# Interface mutations in a nanobody designed against a Nocardia ketosteroid isomerase family protein

The starting design was a 112-residue nanobody (VHH) that sat with all three CDR loops against a mostly helical surface of its target, a ketosteroid isomerase family protein from an unclassified Nocardia. All structures, and all gains, losses and neutral effects, were computed estimates rather than measurements.

Target sequence (possibly one domain): MSATPHRERDLEAVRFQRSRGRSFTTLYFAQLTARQSTLELWYAEDAQLTVGDTPYVGTTAIFEQLVRFPQAGYNVNAIDVQSDIASSTLLRATGNLMLDGTPDARPFETSFTLNSSSMIADQTFQGI

Starting design: EVQLVESGGGLVQAGGSLRLSCVASGIDVEEDAIAWYRQPPGNERDWVATIFGHIKLYADSVKGRFTVSRDNAKNTLYLQMNSLEPEDTATYYCWDMDDLIWGQGTLVTVSS

The predicted pose of the binder on its target:
């Protein structure tokens, strides 16, 4: 690193992206568990959610499927955030969920592709 | 350095309105998740509202009465509080969820 503190700025940028990822996932799962219809506003108009192998396209279809998820608490254990060339952001959250009324934790994973307006353009959800 | 400074608190009669401001420096209010919290006297801080991009979220107790907004040119968030009730009496804080920074708070007192 020459005359600039390039390494320190890189570490701050990584920490900032992880904090933004934690804010995103915290708010997302709060909305999901509360079944708030404002969750539709997170998605681009032509977004796709894939649950297991089944796709759902469009904000209305996506929200209708999200409210069909069983009631659960989501404990996010890891978040990976990467930005790419087209100003898209890939956010991958993994953790455990606990269905209401059961003691068992189950692993889950969801990945979001955010467009340049920070709206969800694509999402996969496994373990539900 | 990230700083958040609240203002606009004061004494107001029940049924009245008040607008709080949260002026930010060291961050871009357009990009961060920023929340309003309130701490009633002798109680814990309670969540009030969050703004994150174009998404606005509200606690059930304030829905329909409070509106969160932002002015990106002034790097400022607002909390418009209408139909105030004595139970809204609290010190109001803004909080940057991304940097984990609180403001100093502004006191709102609603008299009956």
């Amino acid at each position: 690193m020459s005359a600039t503190p390039h390494r320190e700025r890189d570490l701050e940028a990584v920490r900032f992206q992880r904090s933004r990822g934690r804010s995103f996932t915290t708010l997302y799962f709060a909305q999901l568990t509360a079944r708030q219809s404002t969750l539709e506003l997170w998605y681009a108009e032509d977004a796709q959610l894939t649950v297991g192998d089944t796709p759902y396209v469009g904000t209305t279809a996506i929200f209708e499927q999200l409210v069909r998820f069983p009631q659960a608490g989501y404990n996010v254990n890891a978040i990976d955030v990467q930005s790419d060339i087209a100003s898209s952001t890939l956010l991958r959250a993994t953790g455990n969920l606990m269905l209401d009324g059961t003691p068992d934790a189950r692993p889950f994973e969801t990945s979001f592709t955010l467009n340049s307006s920070s709206m969800i353009a694509d999402q996969t959800f496994q373990g539900i | 350095e990230v700083q958040l400074v609240e203002s606009g608190g004061g004494l107001v009669q029940a049924g009245g309105s008040l607008r709080l401001s949260c002026v930010a420096s060291g961050i871009d209010v357009e990009e961060d998740a920023i929340a309003w919290y309130r701490q009633p006297p002798g109680n814990e801080r309670d969540w009030v509202a969050t703004i994150f991009g174009h998404i606005k979220l509200y606690a059930d107790s304030v829905k329909g009465r409070f509106t969160v907004s932002r002015d990106n040119a002034k790097n400022t968030l607002y909390l418009q509080m209408n139909s105030l009730e004595p139970e809204d009496t609290a010190t109001y804080y803004c909080w940057d969820m991304d940097d984990l920074i609180w403001g100093q708070g502004t006191l709102v007192t609603v008299s009956s």

Residues were numbered sequentially along each chain, not by an antibody scheme. In the binder's CDR1, Glu31 made a backbone hydrogen bond to target Arg20. In CDR2, Thr50, Phe52 and Leu57 gathered around target Leu27, while Ile55 lay against target Leu41 and Trp42. Binder His54 hydrogen-bonded to the backbone of target Leu41 and touched Met119. In CDR3, Met97 rested on target Ser23 and Leu27, and Asp98 made polar contacts with target Ser19, Arg20 and Ser23. Framework Lys63 added a hydrogen bond to target Gln36.

Each mutant was built on and compared with the current lead, meaning the best design up to that point.

## CDR2 at target Trp42, and the CDR3 loop

With leucine in place of Ile55, the predicted outcome was a gain of affinity. Both isomers packed against target Leu41 and Trp42, and elsewhere binder Glu31 gained a salt bridge with target Arg20. Moving the side-chain branch away from the backbone may have eased the fit against this hydrophobic patch. The mutant became the current lead.

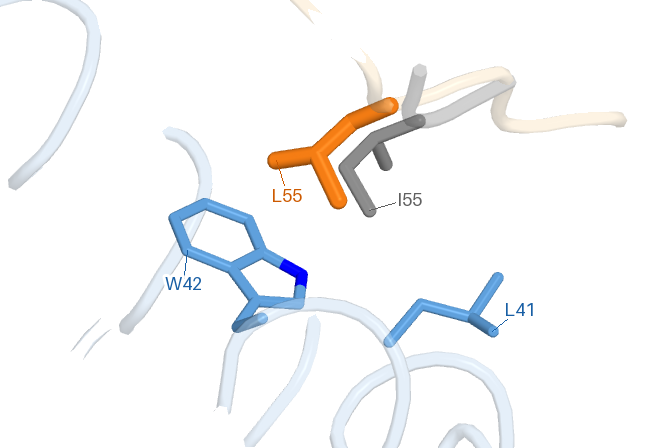
Leucine (orange) in place of Ile55 (gray), with target Leu41 and Trp42 (blue). Each close-up shows one of several predicted models, with close polar atoms joined by dashes; the text counts only contacts that most of the models share.

For proline in place of Asp98, the model indicated improved binding to the target. The aspartate had hydrogen-bonded to target Ser19 and Ser23, whereas proline lay against Ser19 and Arg22 and made a backbone hydrogen bond to the latter. CDR1 also engaged, with binder Asp32 bonding to target Ser19 and binder Ala33 to target Ser23, although the Lys63 bond was lost. Proline may have stiffened CDR3 while freeing the serines for CDR1. The mutation was carried forward.

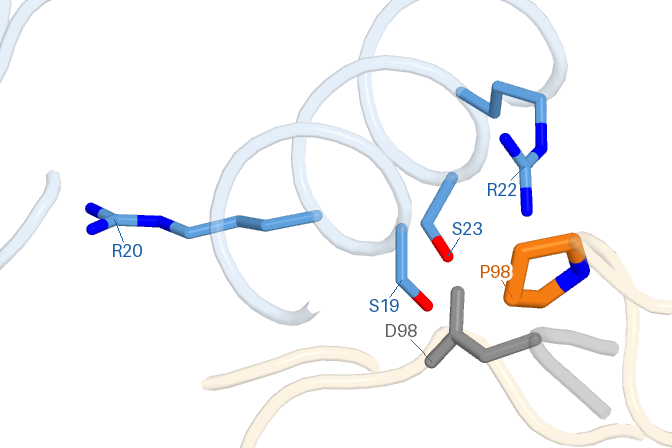
Proline in place of Asp98, with target Ser19, Arg20, Arg22 and Ser23.

Glutamate in place of Leu100 on the binder raised predicted binding relative to the current lead. Neither residue at this CDR3 position touched the target consistently, so the contacts did not explain the gain. Glu100 was kept alongside Leu55 and Pro98.

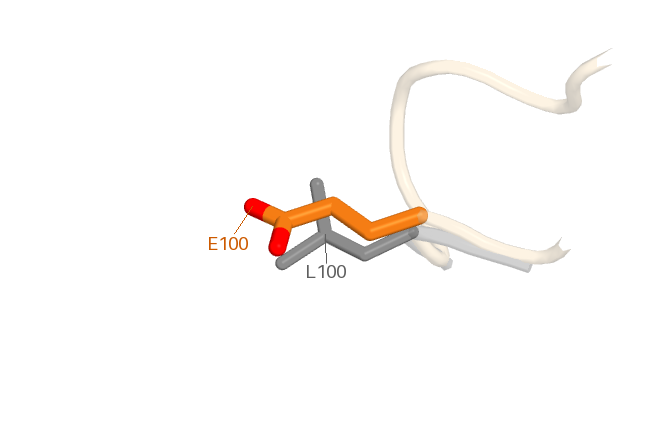
Glutamate in place of Leu100, with no target residue near enough to be drawn.

## The surface from target Ser23 to Trp42

With aspartate in place of Ala33, the predicted outcome was a large loss of affinity. The CDR1 alanine had sat against target Ser23 and made a backbone hydrogen bond to it. The mutant could not be placed reliably on the target, possibly because this close approach left little room for a larger, charged group. Ala33 was retained.

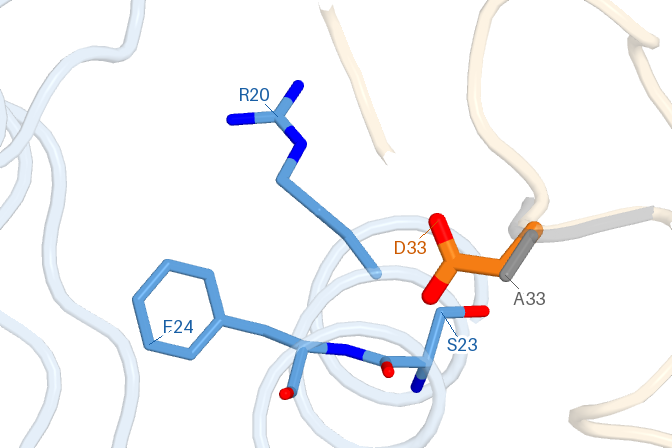
Aspartate in place of Ala33, laid onto the earlier design's pose, with target Arg20, Ser23 and Phe24.

For valine in place of Phe52 together with arginine in place of Met97, the model indicated severely impaired binding. Phe52 had spanned target Ser23, Phe24, Leu27 and Trp42, and Met97 had covered target Thr26 and Leu27. No dependable arrangement emerged for the mutant, which was set aside. Shrinking one hydrophobic side chain and putting a charge at the other position could each have been costly, but their effects were not separated.

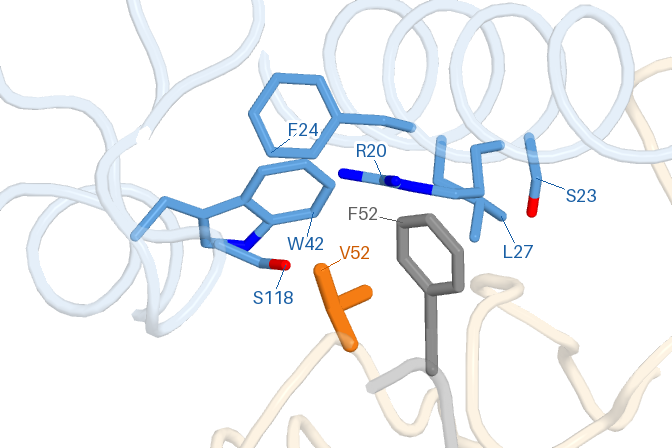
Valine in place of Phe52, with target residues including Ser23, Phe24, Leu27 and Trp42.

Tyrosine in place of Leu55 on the binder sent predicted binding far below that of the current lead. Leucine had fitted against target Leu41 and Trp42, whereas the position of the tyrosine mutant on the target was uncertain. The rigid, hydroxyl-bearing ring may have been too large for the site, and Leu55 stayed.

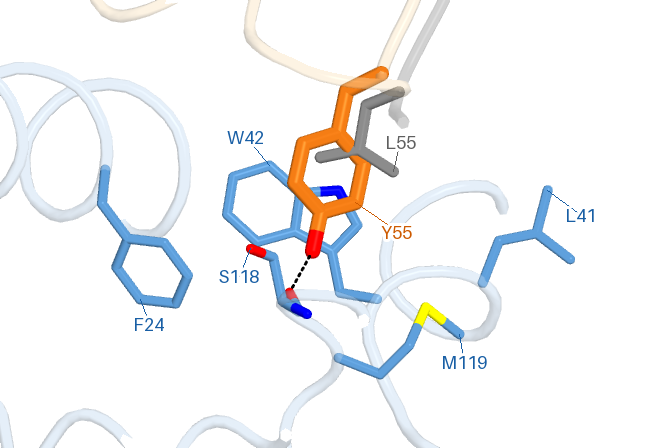
Tyrosine in place of Leu55, with target Phe24, Leu41, Trp42, Ser118 and Met119.

## The polar stretch around target Ser19 and Arg20

With arginine in place of Glu31 and isoleucine in place of Pro98, the prediction was a large loss of affinity. Glu31 had paired with target Arg20, and Pro98 had contacted target Ser19 and Arg22. The mutant gave no trustworthy complex and was dropped. Repulsion between the arginines and loss of proline's backbone constraint were both plausible causes.

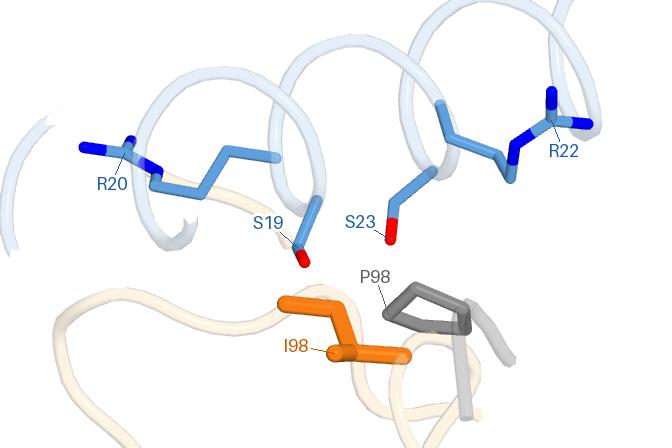
Isoleucine in place of Pro98, with target Ser19, Arg20, Arg22 and Ser23.

For asparagine in place of Asp99, the model indicated essentially unaltered binding. The aspartate had no persistent target contact, and the neutral amide only grazed target Ser19. The charge appeared to matter little in this background, and the current lead kept Asp99.

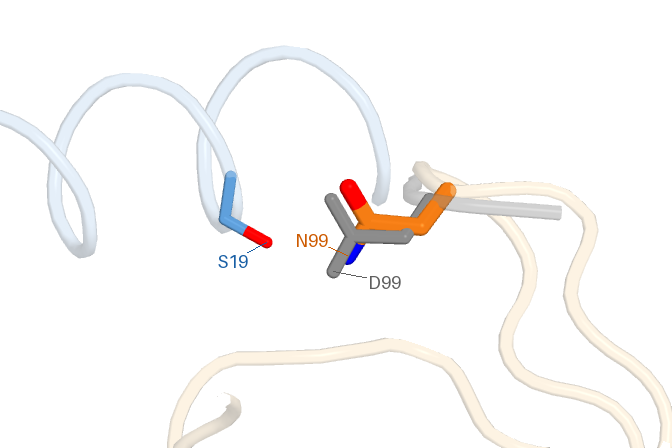
Asparagine in place of Asp99, with target Ser19.

## CDR2 and its neighbouring loops around target Leu27

Phenylalanine in place of Leu57, combined with threonine in place of Pro98, took predicted binding sharply down from the current lead. Leu57 had touched target Leu27 and Thr38, while the ring met target Gln31, Thr38 and Trp42. Thr98 exchanged proline's contacts for a hydrogen bond to target Ser23, which binder Met97 now also touched. Meanwhile binder Asp32 and Ala33 lost their hold on target Ser19 and Ser23. Threonine may have competed with CDR1, although this mutant alone could not assign the loss. The pair was not adopted.

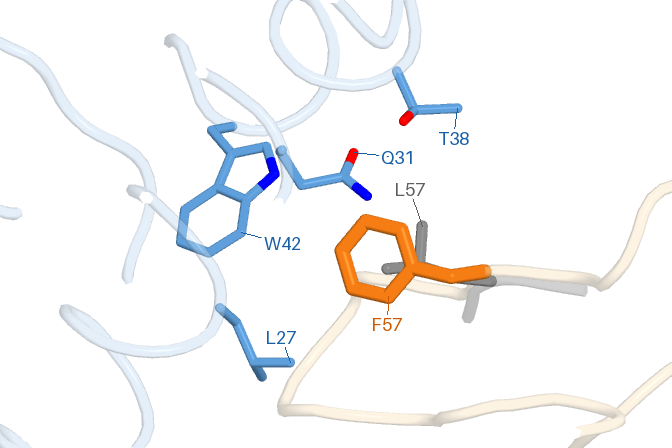
Phenylalanine in place of Leu57, with target Leu27, Gln31, Thr38 and Trp42.

With methionine in place of Leu57, the predicted outcome was a large loss of affinity. Methionine kept the contact with target Leu27 but lost that with Thr38. A flexible, unbranched chain apparently covered this surface less well, and it was not carried forward.

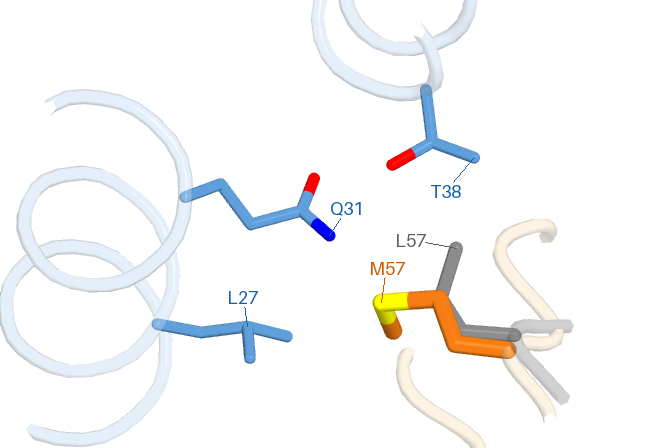
Methionine in place of Leu57, with target Leu27, Gln31 and Thr38.

For leucine in place of Phe52, the model indicated greatly impaired binding. Leucine still touched target Ser23 and Phe24 but no longer reached Leu27 or Trp42. Binder His54 also lost its contacts with target Leu41 and Met119, suggesting that the aromatic ring helped seat the surrounding loop. Phe52 was retained.

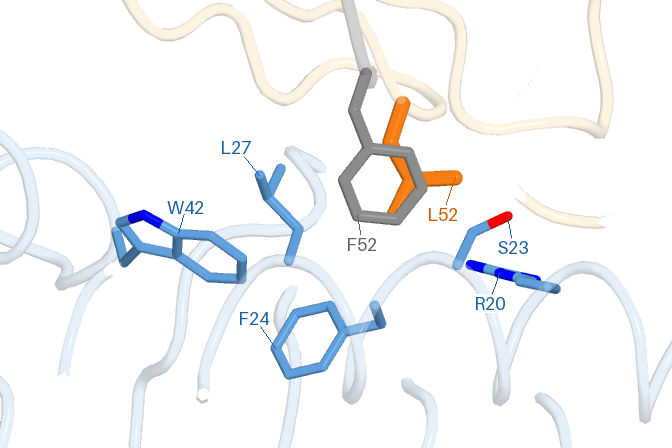
Leucine in place of Phe52, with target Arg20, Ser23, Phe24, Leu27 and Trp42.

Isoleucine in place of Phe52 on the binder left predicted binding far below that of the current lead. The mutant had no reliable placement to compare with the ring's contacts and was discarded. As with leucine, hydrophobicity seemed insufficient without phenylalanine's reach and flat face.

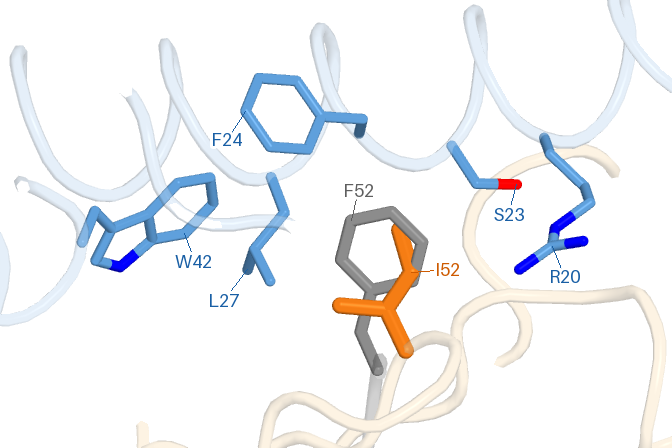
Isoleucine in place of Phe52, with target Arg20, Ser23, Phe24, Leu27 and Trp42.

With methionine in place of Leu55, a large loss of affinity was predicted. Methionine touched target Trp42 but not Leu41, and neighbouring binder His54 lost its hydrogen bond to target Leu41 and its packing against Met119. Leucine's compact branched shape probably supported this part of CDR2, and it remained in place.

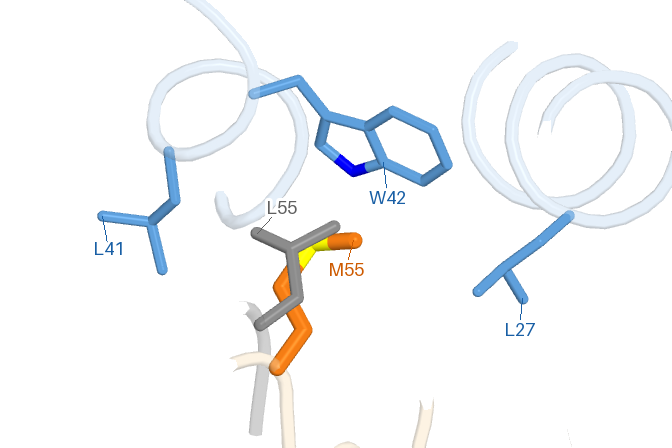
Methionine in place of Leu55, with target Leu27, Leu41 and Trp42.

## Along the target helix from Phe16 to Leu27

For tyrosine in place of Glu31 together with phenylalanine in place of Leu57, the model indicated improved binding. Tyr31 traded the salt bridge with target Arg20 for packing against Phe16 and Arg20, both suitable partners for an aromatic ring. Phe57 kept leucine's contacts with target Leu27 and Thr38 and added target Gln31. In CDR3, Pro98 packed against target Arg22, and Asp99 formed a salt bridge with it.

Both mutations entered the current lead, and neither could be credited alone. Phe57 had now appeared in both a better and a much worse mutant, which suggested that the accompanying mutation mattered.

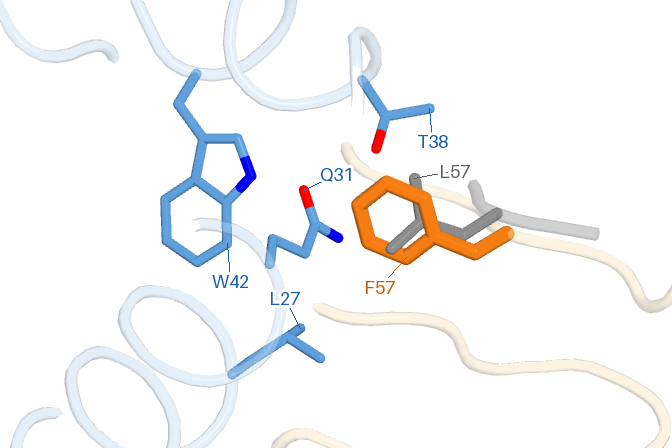
Phenylalanine in place of Leu57, with target Leu27, Gln31, Thr38 and Trp42.

Alanine in place of Met97 on the binder brought predicted binding steeply down from the current lead. Methionine had lain across target Thr26 and Leu27, whereas alanine made no lasting contact, and the salt bridge from binder Asp99 to target Arg22 disappeared. A methyl group was presumably too short to brace CDR3 against the helix. Met97 was kept.

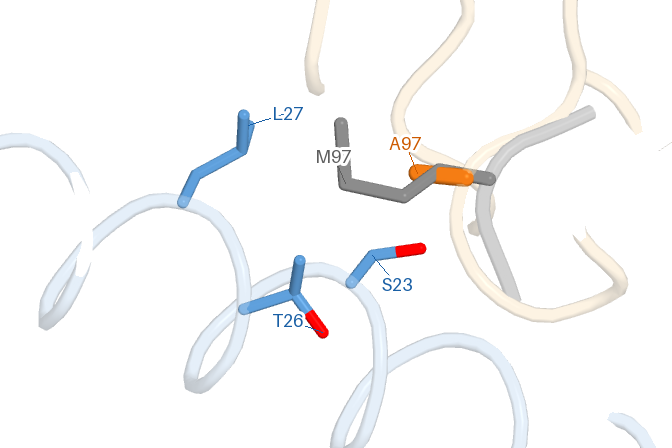
Alanine in place of Met97, with target Ser23, Thr26 and Leu27.

With leucine in place of Tyr31 and serine in place of Pro98, the predicted outcome was a large loss of affinity. Leu31 held target Phe16 but not Arg20. Ser98 left target Arg22 and hydrogen-bonded to Ser19 and Ser23. Target Ser23 gained contacts with binder Asp32 and Met97 but lost binder Ala33, and the Asp99 salt bridge broke. The resemblance to the Thr98 mutant suggested that a polar side chain at position 98 displaced Ala33, though Leu31 may also have contributed. Neither mutation was kept.

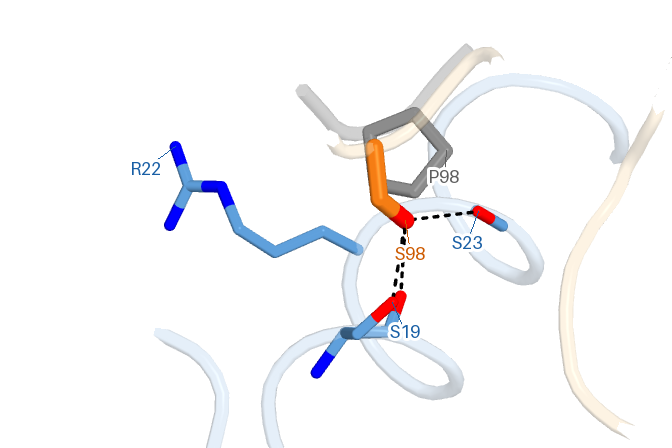
Serine in place of Pro98, with target Ser19, Arg22 and Ser23.

For aspartate in place of Tyr31 and leucine in place of Asp32, the model indicated strongly impaired binding. Asp31 touched target Arg20 without forming a salt bridge and no longer reached Phe16. Leu32 packed against target Phe16, Ser19 and Arg20 but gave up the hydrogen bond to Ser19. The new packing apparently did not offset the lost ring, the lost bond or both, and the current lead stood.

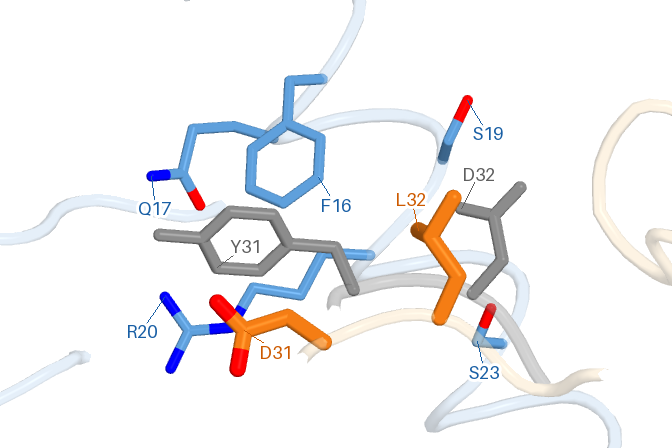
Aspartate in place of Tyr31 and leucine in place of Asp32, with target Phe16, Gln17, Ser19, Arg20 and Ser23.

Phenylalanine in place of Pro98 on the binder put predicted binding far below that of the current lead. Proline had nestled against target Ser19 and Arg22, whereas the mutant could not be positioned with confidence. Added bulk or a less constrained backbone may have been responsible. Pro98 was retained.

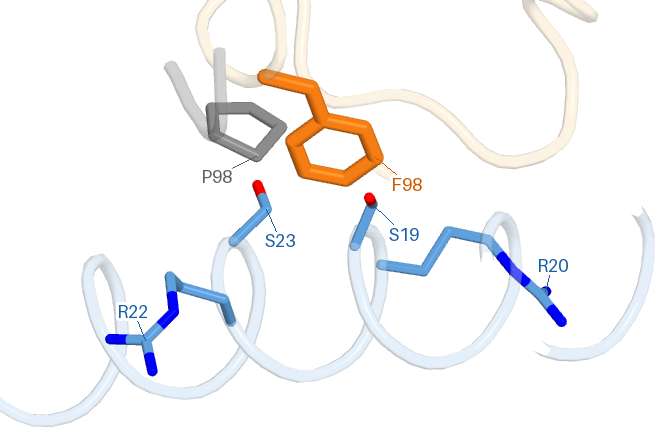
Phenylalanine in place of Pro98, with target Ser19, Arg20, Arg22 and Ser23.

## The whole interface

The best design overall carried Tyr31, Leu55, Phe57, Pro98 and Glu100. It was predicted to bind far better than the starting design, and its interface was modelled with confidence.

Final design: EVQLVESGGGLVQAGGSLRLSCVASGIDVEYDAIAWYRQPPGNERDWVATIFGHLKFYADSVKGRFTVSRDNAKNTLYLQMNSLEPEDTATYYCWDMPDEIWGQGTLVTVSS

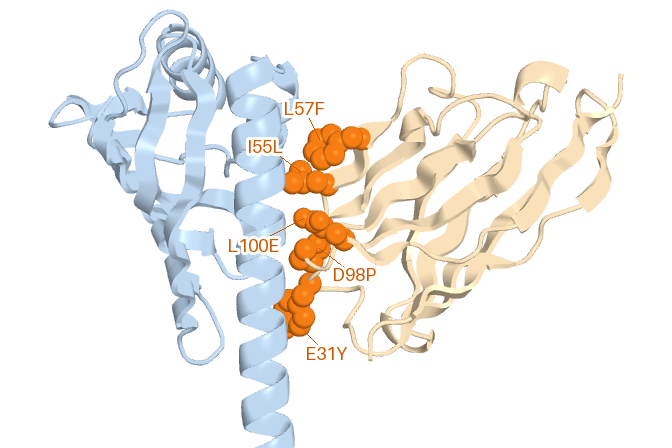
The final complex, with the target in pale blue, the binder in pale orange and the side chains that differ from the start as orange spheres.

The predictions favored closely fitted hydrophobic side chains over target Phe24, Leu27, Leu41 and Trp42. On the binder, this meant an aromatic ring at position 52, leucine at 55 beside the hydrogen-bonding His54, and a long nonpolar side chain at 97. Phenylalanine at 57 and tyrosine at 31 were favored as a pair, with the tyrosine joining binder Asp28 against target Phe16.

Along the target's polar stretch, the predictions favored proline at binder position 98, with Asp32 bonded to target Ser19 and a small Ala33 against target Ser23. Binder Asp99 paired with target Arg22 in the final design, although its charge had seemed dispensable earlier, and Glu100 was preferred without any steady contact.

The predictions disfavored smaller aliphatic residues at 52, methionine at 55 or 57, tyrosine at 55, aspartate at 33 and truncation at 97. Every mutant that replaced Pro98 or Tyr31 also fared much worse, although only phenylalanine at 98 was examined on its own.